The starting design is a 67-residue minibinder directed at a heme-binding protein from Rhodoplanes sp. Z2-YC6860. It lays its beta strands and nearby loops against a site formed by helices, loops and a strand of the target. All structures here are modeled, so every effect on binding is a prediction and not a measurement.

Target sequence: MKDCIMRSSSTAAAYLIATVALLQPAHAEPPQGVVMVRDLSLQLAKQIAQAALDHCRAQNFKVGVSVVDRGAHVLISIRDDGTAHHVIELAERKAYTARIFRQTTGQFVDRIISNPRSQGLKDTKGVLASLGGVPIKVGDDTIGSVGVSGAPGGQNDEDCAAAGVAKVADQLK

Starting binder sequence: DDDDIYLLRVLGGKGRFAFDKKGRVYELTDEEAKEIYKDFDPKDDRIYSVYLRRDKNGRFVKVRTKN

Structure prediction before any mutation:
């Protein structure tokens, strides 16, 4: 009879281990009043911005870089020494464009050229149909974007933006 | 997969970043870049659209080029 009680104590210990395992997060569907989304951290935004700037500098290009979060809010903007003031505005608009359309601004430009009925998309407030914007993705989820302006030709801007994202690709989880 | 086409935009035989249809970025290795750019003139200032696939080993290979 007491052996059953002692086994109950051992079962209680095993039950506590199993209870801890069952208390692991995220098994049940939460109420629909709140959604959880991935968002870009300032820590990664700083790394992306610096890597984009460094890529352009390695080619002797002086640029402005802007990184935005999921909501297209600027997390960081940086401008190389001696660049014109307007490069930050252009970089921000390229980042915004890549964020809201979830594609590079080069892909966006190609889309509106190849599909003339989409021309009105470039009239969206804050949009700039110019190369240099790259989305930041976790799988199919766009969590932010980076824009670059100031290099000769928009392709160079977009390459620098792409280099920024590529630098942190292993941390986009 | 048939939808695994990547776009590489090239200026002057430079470019290391290919994009899929969703805008995700992939960096070319040095070996991939050397092979893709072997026929490019670095003094050519036109922008080319280079379409890439992955081969059986997962390496980027050129399918076609458009300027």

Binder Arg9 forms a salt bridge with target Asp110 and, like binder Ile47, rests against target Gln155. Binder Phe17, Phe19 and Val25 cover a largely nonpolar surface that includes target Val134, Ala162, Ala163, Val165 and Ala166. The backbones of binder Asp20 and Lys22 hydrogen-bond to target Gln107 and Lys137, respectively, while binder Lys22 and Arg24 pair with target Asp140.

## Step 1: position 9

Mutating binder arginine 9 to methionine is expected to hurt binding greatly. Arginine pairs with target Asp110 and lies against Gln155, whereas the variant cannot be placed reliably. Methionine is long but uncharged, so the missing salt bridge is a likely cause. The starting design remains the incumbent, the best design so far.

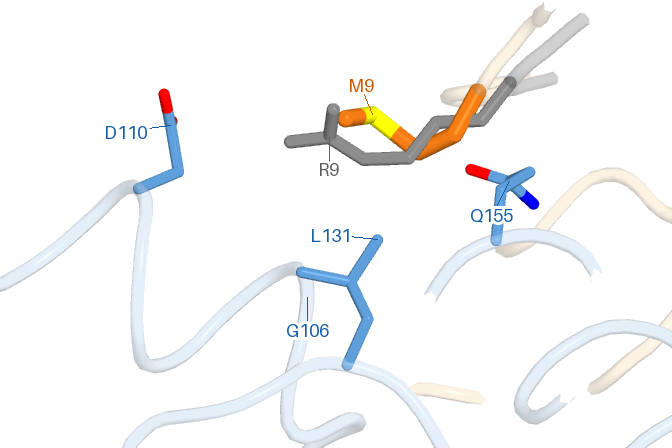
Binder arginine 9 to methionine near target Asp110 and Gln155, with the old side chain gray, the new one orange and target residues blue. Throughout, dashed lines are the polar contacts of just the one model drawn; the text follows the consensus of the predictions, so the two can differ.

## Step 2: positions 22 and 23

With binder lysine 22 mutated to tyrosine and glycine 23 to serine, predicted binding is improved. Tyrosine gives up the salt bridge to target Asp140 but still touches it, and keeps the backbone hydrogen bond to Lys137. Where glycine made little contact, serine meets target Gln103 and Pro135 and hydrogen-bonds to Gln107. Binder Leu11 also reaches target Gln155. The mutations are not tested separately, and both carry forward.

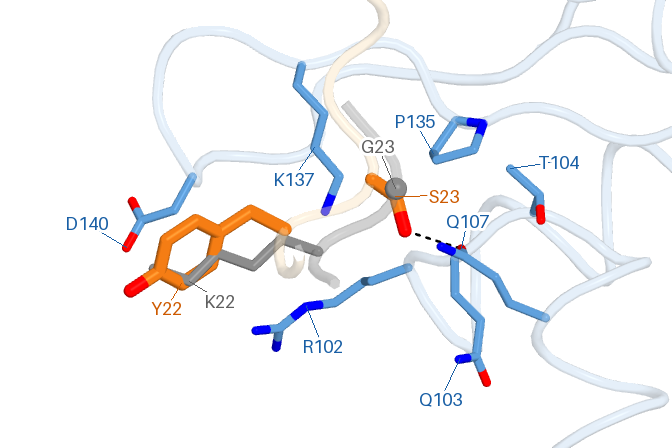
Binder lysine 22 to tyrosine and glycine 23 to serine, with target Gln103, Gln107, Pro135, Lys137 and Asp140.

## Step 3: positions 23 and 27

Changing binder serine 23 to methionine and glutamate 27 to tryptophan is computed to be strongly unfavorable. No dependable complex emerges. Methionine lacks the hydroxyl suited to target Gln107, and tryptophan adds bulk where glutamate only grazes target Ala166. Either could be responsible, and neither is kept.

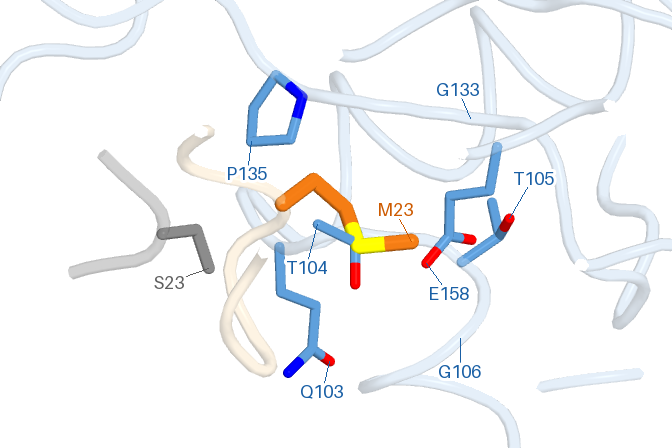
Binder serine 23 to methionine, overlaid on the earlier pose near target Gln103, Thr104 and Pro135.

## Step 4: position 22

Mutating binder tyrosine 22 to glutamate lowers predicted affinity. The backbone bond to target Lys137 survives, but the new carboxylate sits close to target Asp140. Repulsion probably outweighs the bonds that binder Arg24 gains to Asp140 and the backbone of target Gly139. Tyrosine stays.

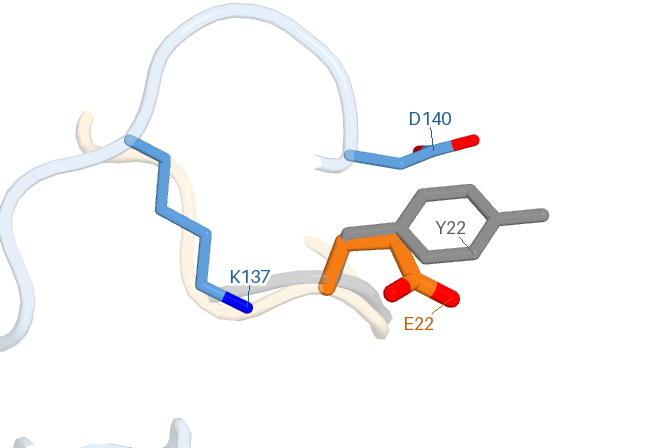
Binder tyrosine 22 to glutamate beside target Lys137 and Asp140.

## Step 5: positions 11 and 24

With binder leucine 11 changed to methionine and arginine 24 to lysine, predicted binding is reduced. Methionine reaches target Asn156 as well as Gln155, and binder Val25 gains contact with target Ala162. Lysine, however, only brushes target Lys137, whereas arginine lies against both Lys137 and Gly139. That loss may outweigh the gains, and the incumbent stands.

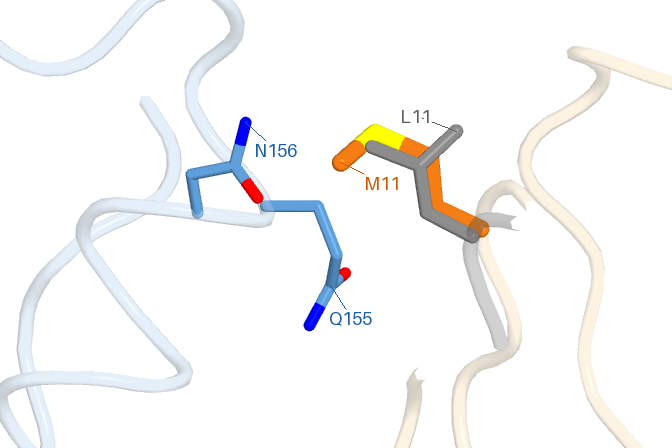
Binder leucine 11 to methionine beside target Gln155 and Asn156.

## Step 6: position 37

Mutating binder tyrosine 37 to leucine is expected to help, and the variant becomes the incumbent. Neither residue at this helical position touches the target consistently, and binder Tyr22 loses its contact with target Asp140. The contacts do not explain the gain.

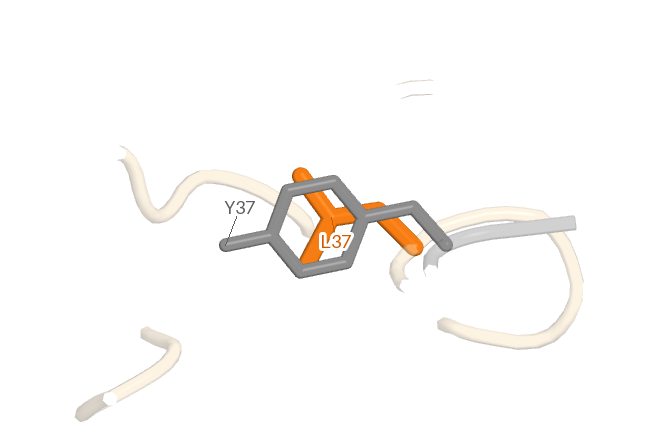
Binder tyrosine 37 to leucine, with no target residue close enough to draw.

## Step 7: position 20

Changing binder aspartate 20 to glutamate makes predicted affinity much lower. Aspartate only skims target Gln107 in the incumbent, yet the variant finds no convincing placement. Since the charge is conserved, the extra length may fit poorly on this strand. Aspartate is retained.

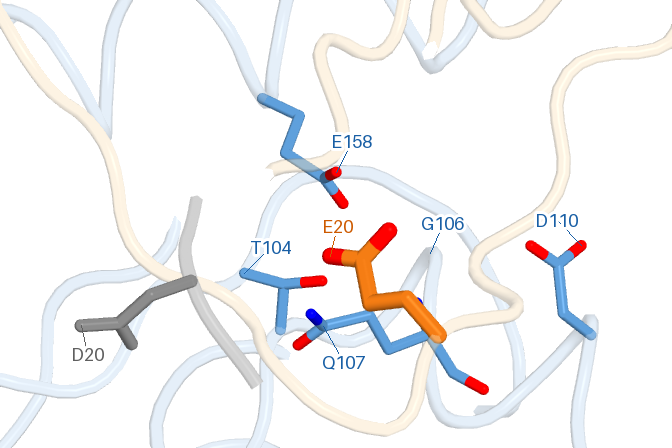
Binder aspartate 20 to glutamate, overlaid on the earlier pose near target Thr104, Gln107 and Asp110.

## Step 8: positions 9 and 23

Mutating binder arginine 9 to tyrosine and serine 23 to glycine is computed to be highly unfavorable. The binding mode becomes uncertain. The pair removes the side chains that bond to target Asp110, the Gly106 backbone and Gln107. Because the starting design docks with glycine, the arginine replacement is the likelier cause. Both mutations are dropped.

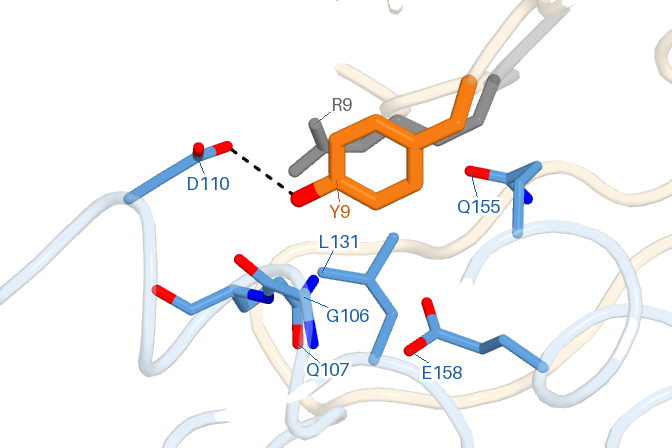
Binder arginine 9 to tyrosine near target Gly106, Asp110 and Gln155.

## Step 9: positions 25 and 48

With binder valine 25 mutated to methionine and tyrosine 48 to histidine, predicted affinity is higher. Methionine keeps valine's contacts with target Val165 and Ala166 and extends to Ala162, plausibly covering this nonpolar helix face better. Position 48 has no lasting target contact in either form.

Elsewhere, binder Asp20 regains its backbone bond to target Gln107, and binder Arg24 its salt bridge to target Asp140. Binder Phe17, Phe19 and Ser23 lose touch with target His55, Ala162 and Pro135, respectively. Both mutations enter the incumbent.

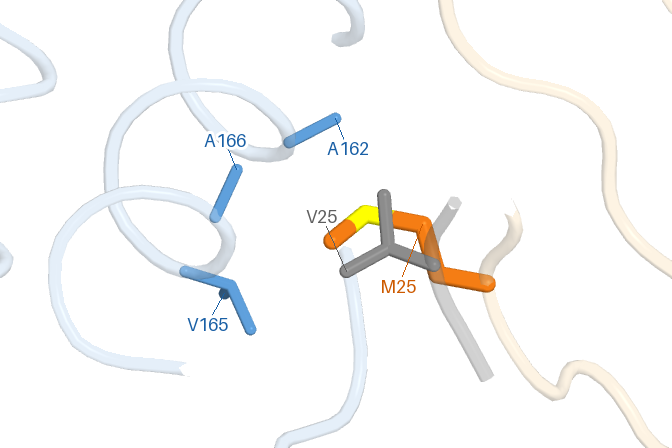
Binder valine 25 to methionine against target Ala162, Val165 and Ala166.

## Step 10: positions 9 and 19

Changing binder arginine 9 to methionine and phenylalanine 19 to glutamate is expected to hurt severely. The complex is no longer well defined, as with Met9 alone in step 1. Putting a charge where the ring covers target Thr104 and Val134 may add a penalty, but its share is unknown. Neither mutation is kept.

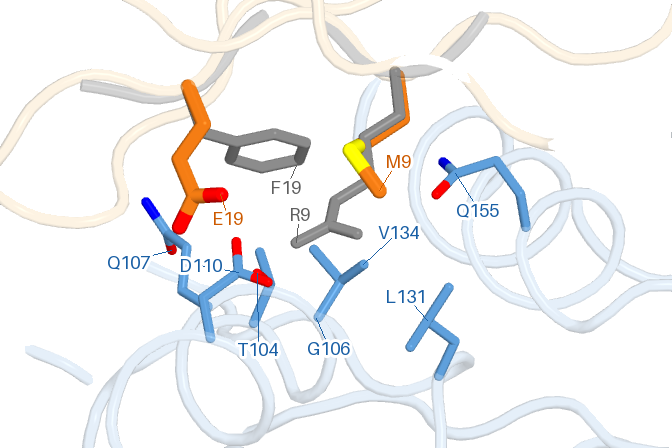
Binder arginine 9 to methionine and phenylalanine 19 to glutamate, overlaid on the earlier pose near target Thr104, Asp110 and Val134.

## Step 11: positions 22 and 24

After mutation of binder tyrosine 22 to lysine and arginine 24 to asparagine, predicted binding is essentially unchanged. Tyrosine now hardly touches the target, while lysine makes a backbone hydrogen bond to target Lys137. Asparagine loses the salt bridge to target Asp140. These effects may cancel or may both be small, and the incumbent is retained.

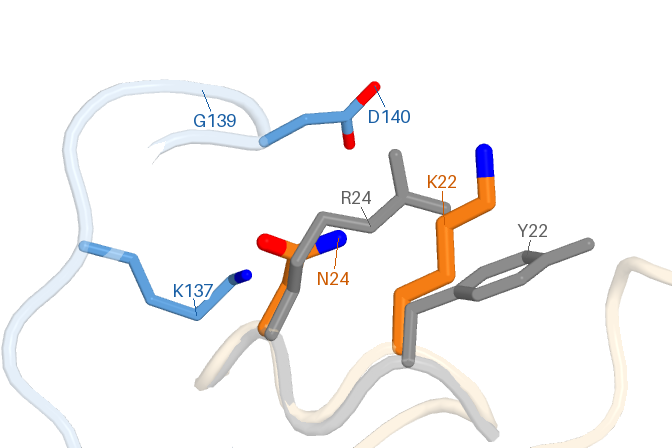
Binder tyrosine 22 to lysine and arginine 24 to asparagine, with target Lys137, Gly139 and Asp140.

## Step 12: position 25

Returning binder methionine 25 to valine is computed to be unfavorable. Valine falls short of target Ala162, and binder Asp20 loses its bond to target Gln107, although the contacts lost in step 9 return. Because binder His48 is still present, this step isolates a benefit of methionine, probably its longer reach. Methionine stays.

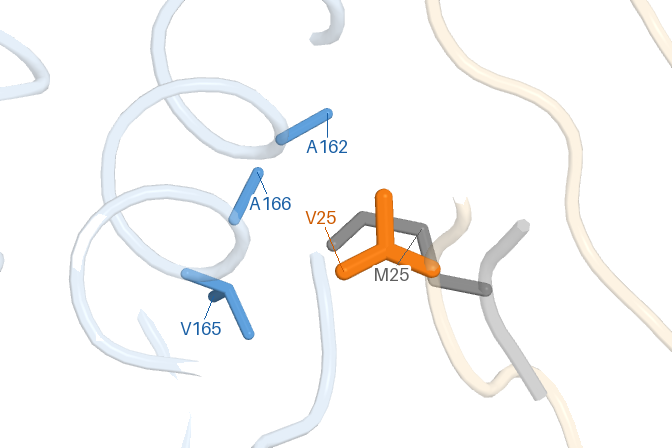
Binder methionine 25 to valine against target Ala162, Val165 and Ala166.

## Step 13: positions 9 and 22

With binder arginine 9 changed to histidine and tyrosine 22 to phenylalanine, predicted binding is sharply reduced. Histidine hydrogen-bonds to target Asp110 and Gln155 but loses the salt bridge and the bond to the Gly106 backbone. Phenylalanine gains a backbone bond to target Lys137. The likeliest reading is that a shorter, mostly neutral side chain cannot stand in for arginine. The pair is discarded.

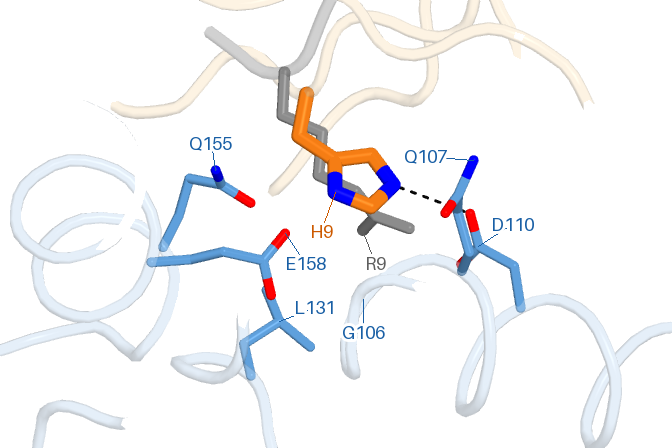
Binder arginine 9 to histidine near target Gly106, Asp110 and Gln155.

## Step 14: position 23

Mutating binder serine 23 to glutamine is expected to hurt greatly. Serine sits against target Gln103 and hydrogen-bonds to Gln107 and the Thr104 backbone, while the variant yields no trustworthy arrangement. Glutamine is also polar, which suggests that size is the obstacle. Serine is kept.

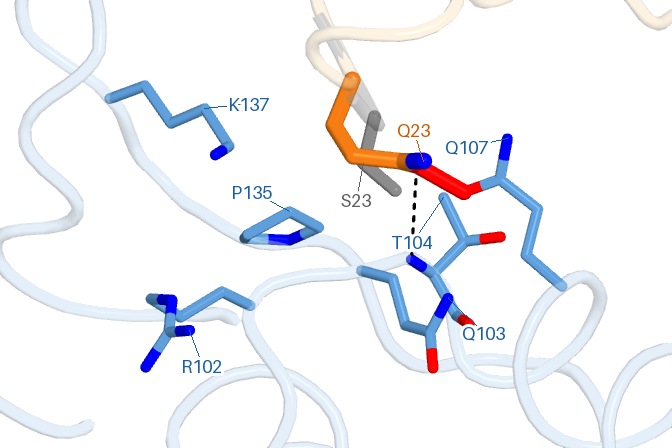
Binder serine 23 to glutamine among target Gln103, Thr104, Gln107 and Pro135.

## Step 15: positions 11 and 19

Changing binder leucine 11 to tyrosine and phenylalanine 19 to leucine leaves predicted affinity far lower. The variant's position on the target is unresolved. Tyrosine may crowd target Gln155, which Leu11 touches, or leucine may cover target Thr104 and Val134 less fully than the ring does. The incumbent stands.

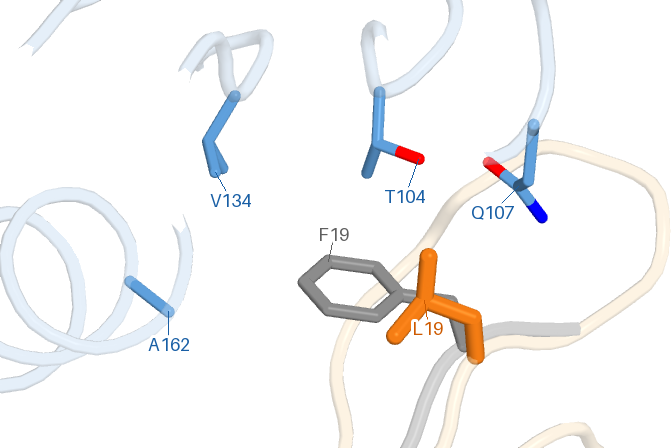
Binder phenylalanine 19 to leucine, overlaid on the earlier pose near target Thr104, Val134 and Ala162.

## Step 16: positions 7 and 20

Mutating binder leucine 7 to isoleucine and aspartate 20 to leucine is computed to be very unfavorable, and no clear docking results. In the incumbent, Leu7 only grazes target Asp110, and Asp20 bonds to target Gln107 through its backbone, so side-chain contacts explain little. Step 7 points to position 20 as the sensitive one. Neither mutation carries forward.

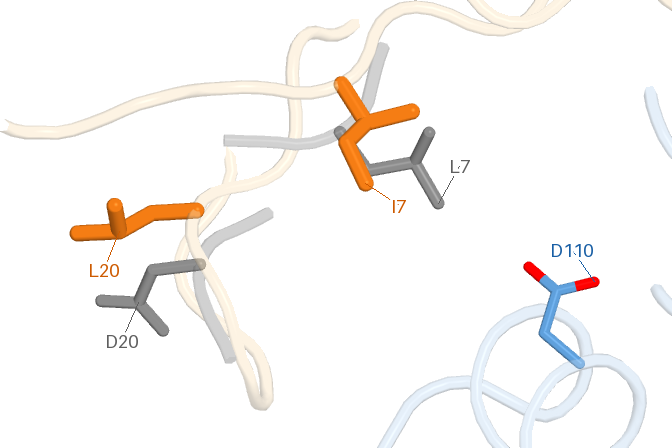
Binder leucine 7 to isoleucine and aspartate 20 to leucine, with target Asp110.

## Step 17: position 9

With binder arginine 9 mutated to glutamate, predicted binding is greatly reduced. The variant has no credible placement. Reversing the charge removes the partner of target Asp110 and the donor to the Gly106 backbone, and probably adds repulsion. Arginine remains.

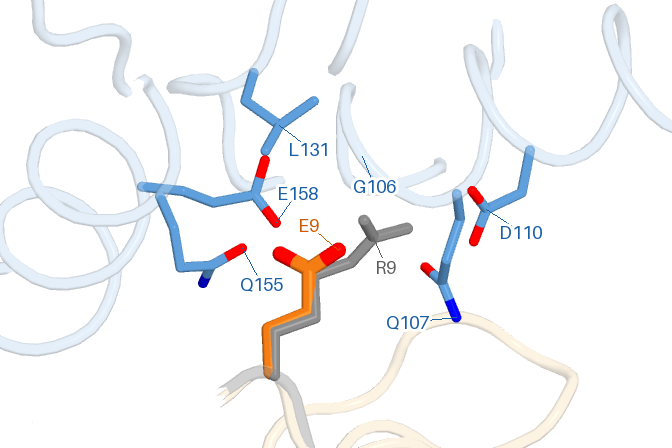
Binder arginine 9 to glutamate near target Gly106, Asp110, Gln155 and Glu158.

## The final design

The best design is the incumbent from step 9. It carries lysine 22 to tyrosine, glycine 23 to serine, valine 25 to methionine, tyrosine 37 to leucine and tyrosine 48 to histidine. Its predicted binding is much improved over the start, and its interface is modeled with confidence.

Final binder sequence: DDDDIYLLRVLGGKGRFAFDKYSRMYELTDEEAKEILKDFDPKDDRIHSVYLRRDKNGRFVKVRTKN

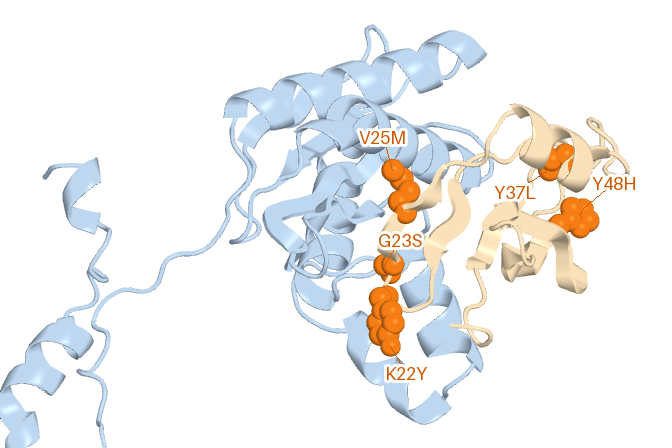
The final complex, with the target pale blue, the binder pale orange and side chains that differ from the start as orange spheres.

## What the target asks of a binder

The predictions favor arginine at binder position 9, where it pairs with target Asp110, bonds to the Gly106 backbone and joins binder Leu11 and Ile47 against target Gln155. They also favor a small polar side chain, serine, at position 23, beside target Thr104 and Gln107. Hydrophobic residues cover the rest of the core site: binder Phe17 and Met25 lie on the target helix from Ala162 to Ala166, and binder Phe19 on target Thr104 and Val134. Of these, only methionine's advantage over valine is tested alone. Binder Asp20 and Leu37 are preferred for reasons the contacts leave unclear.

Binder positions 22 and 24 appear more tolerant, although an acid at 22, near target Asp140, is disfavored. Above all, the predictions argue against replacing binder Arg9 or Asp20, placing a large side chain at position 23, or exchanging Leu11 and Phe19 together for tyrosine and leucine.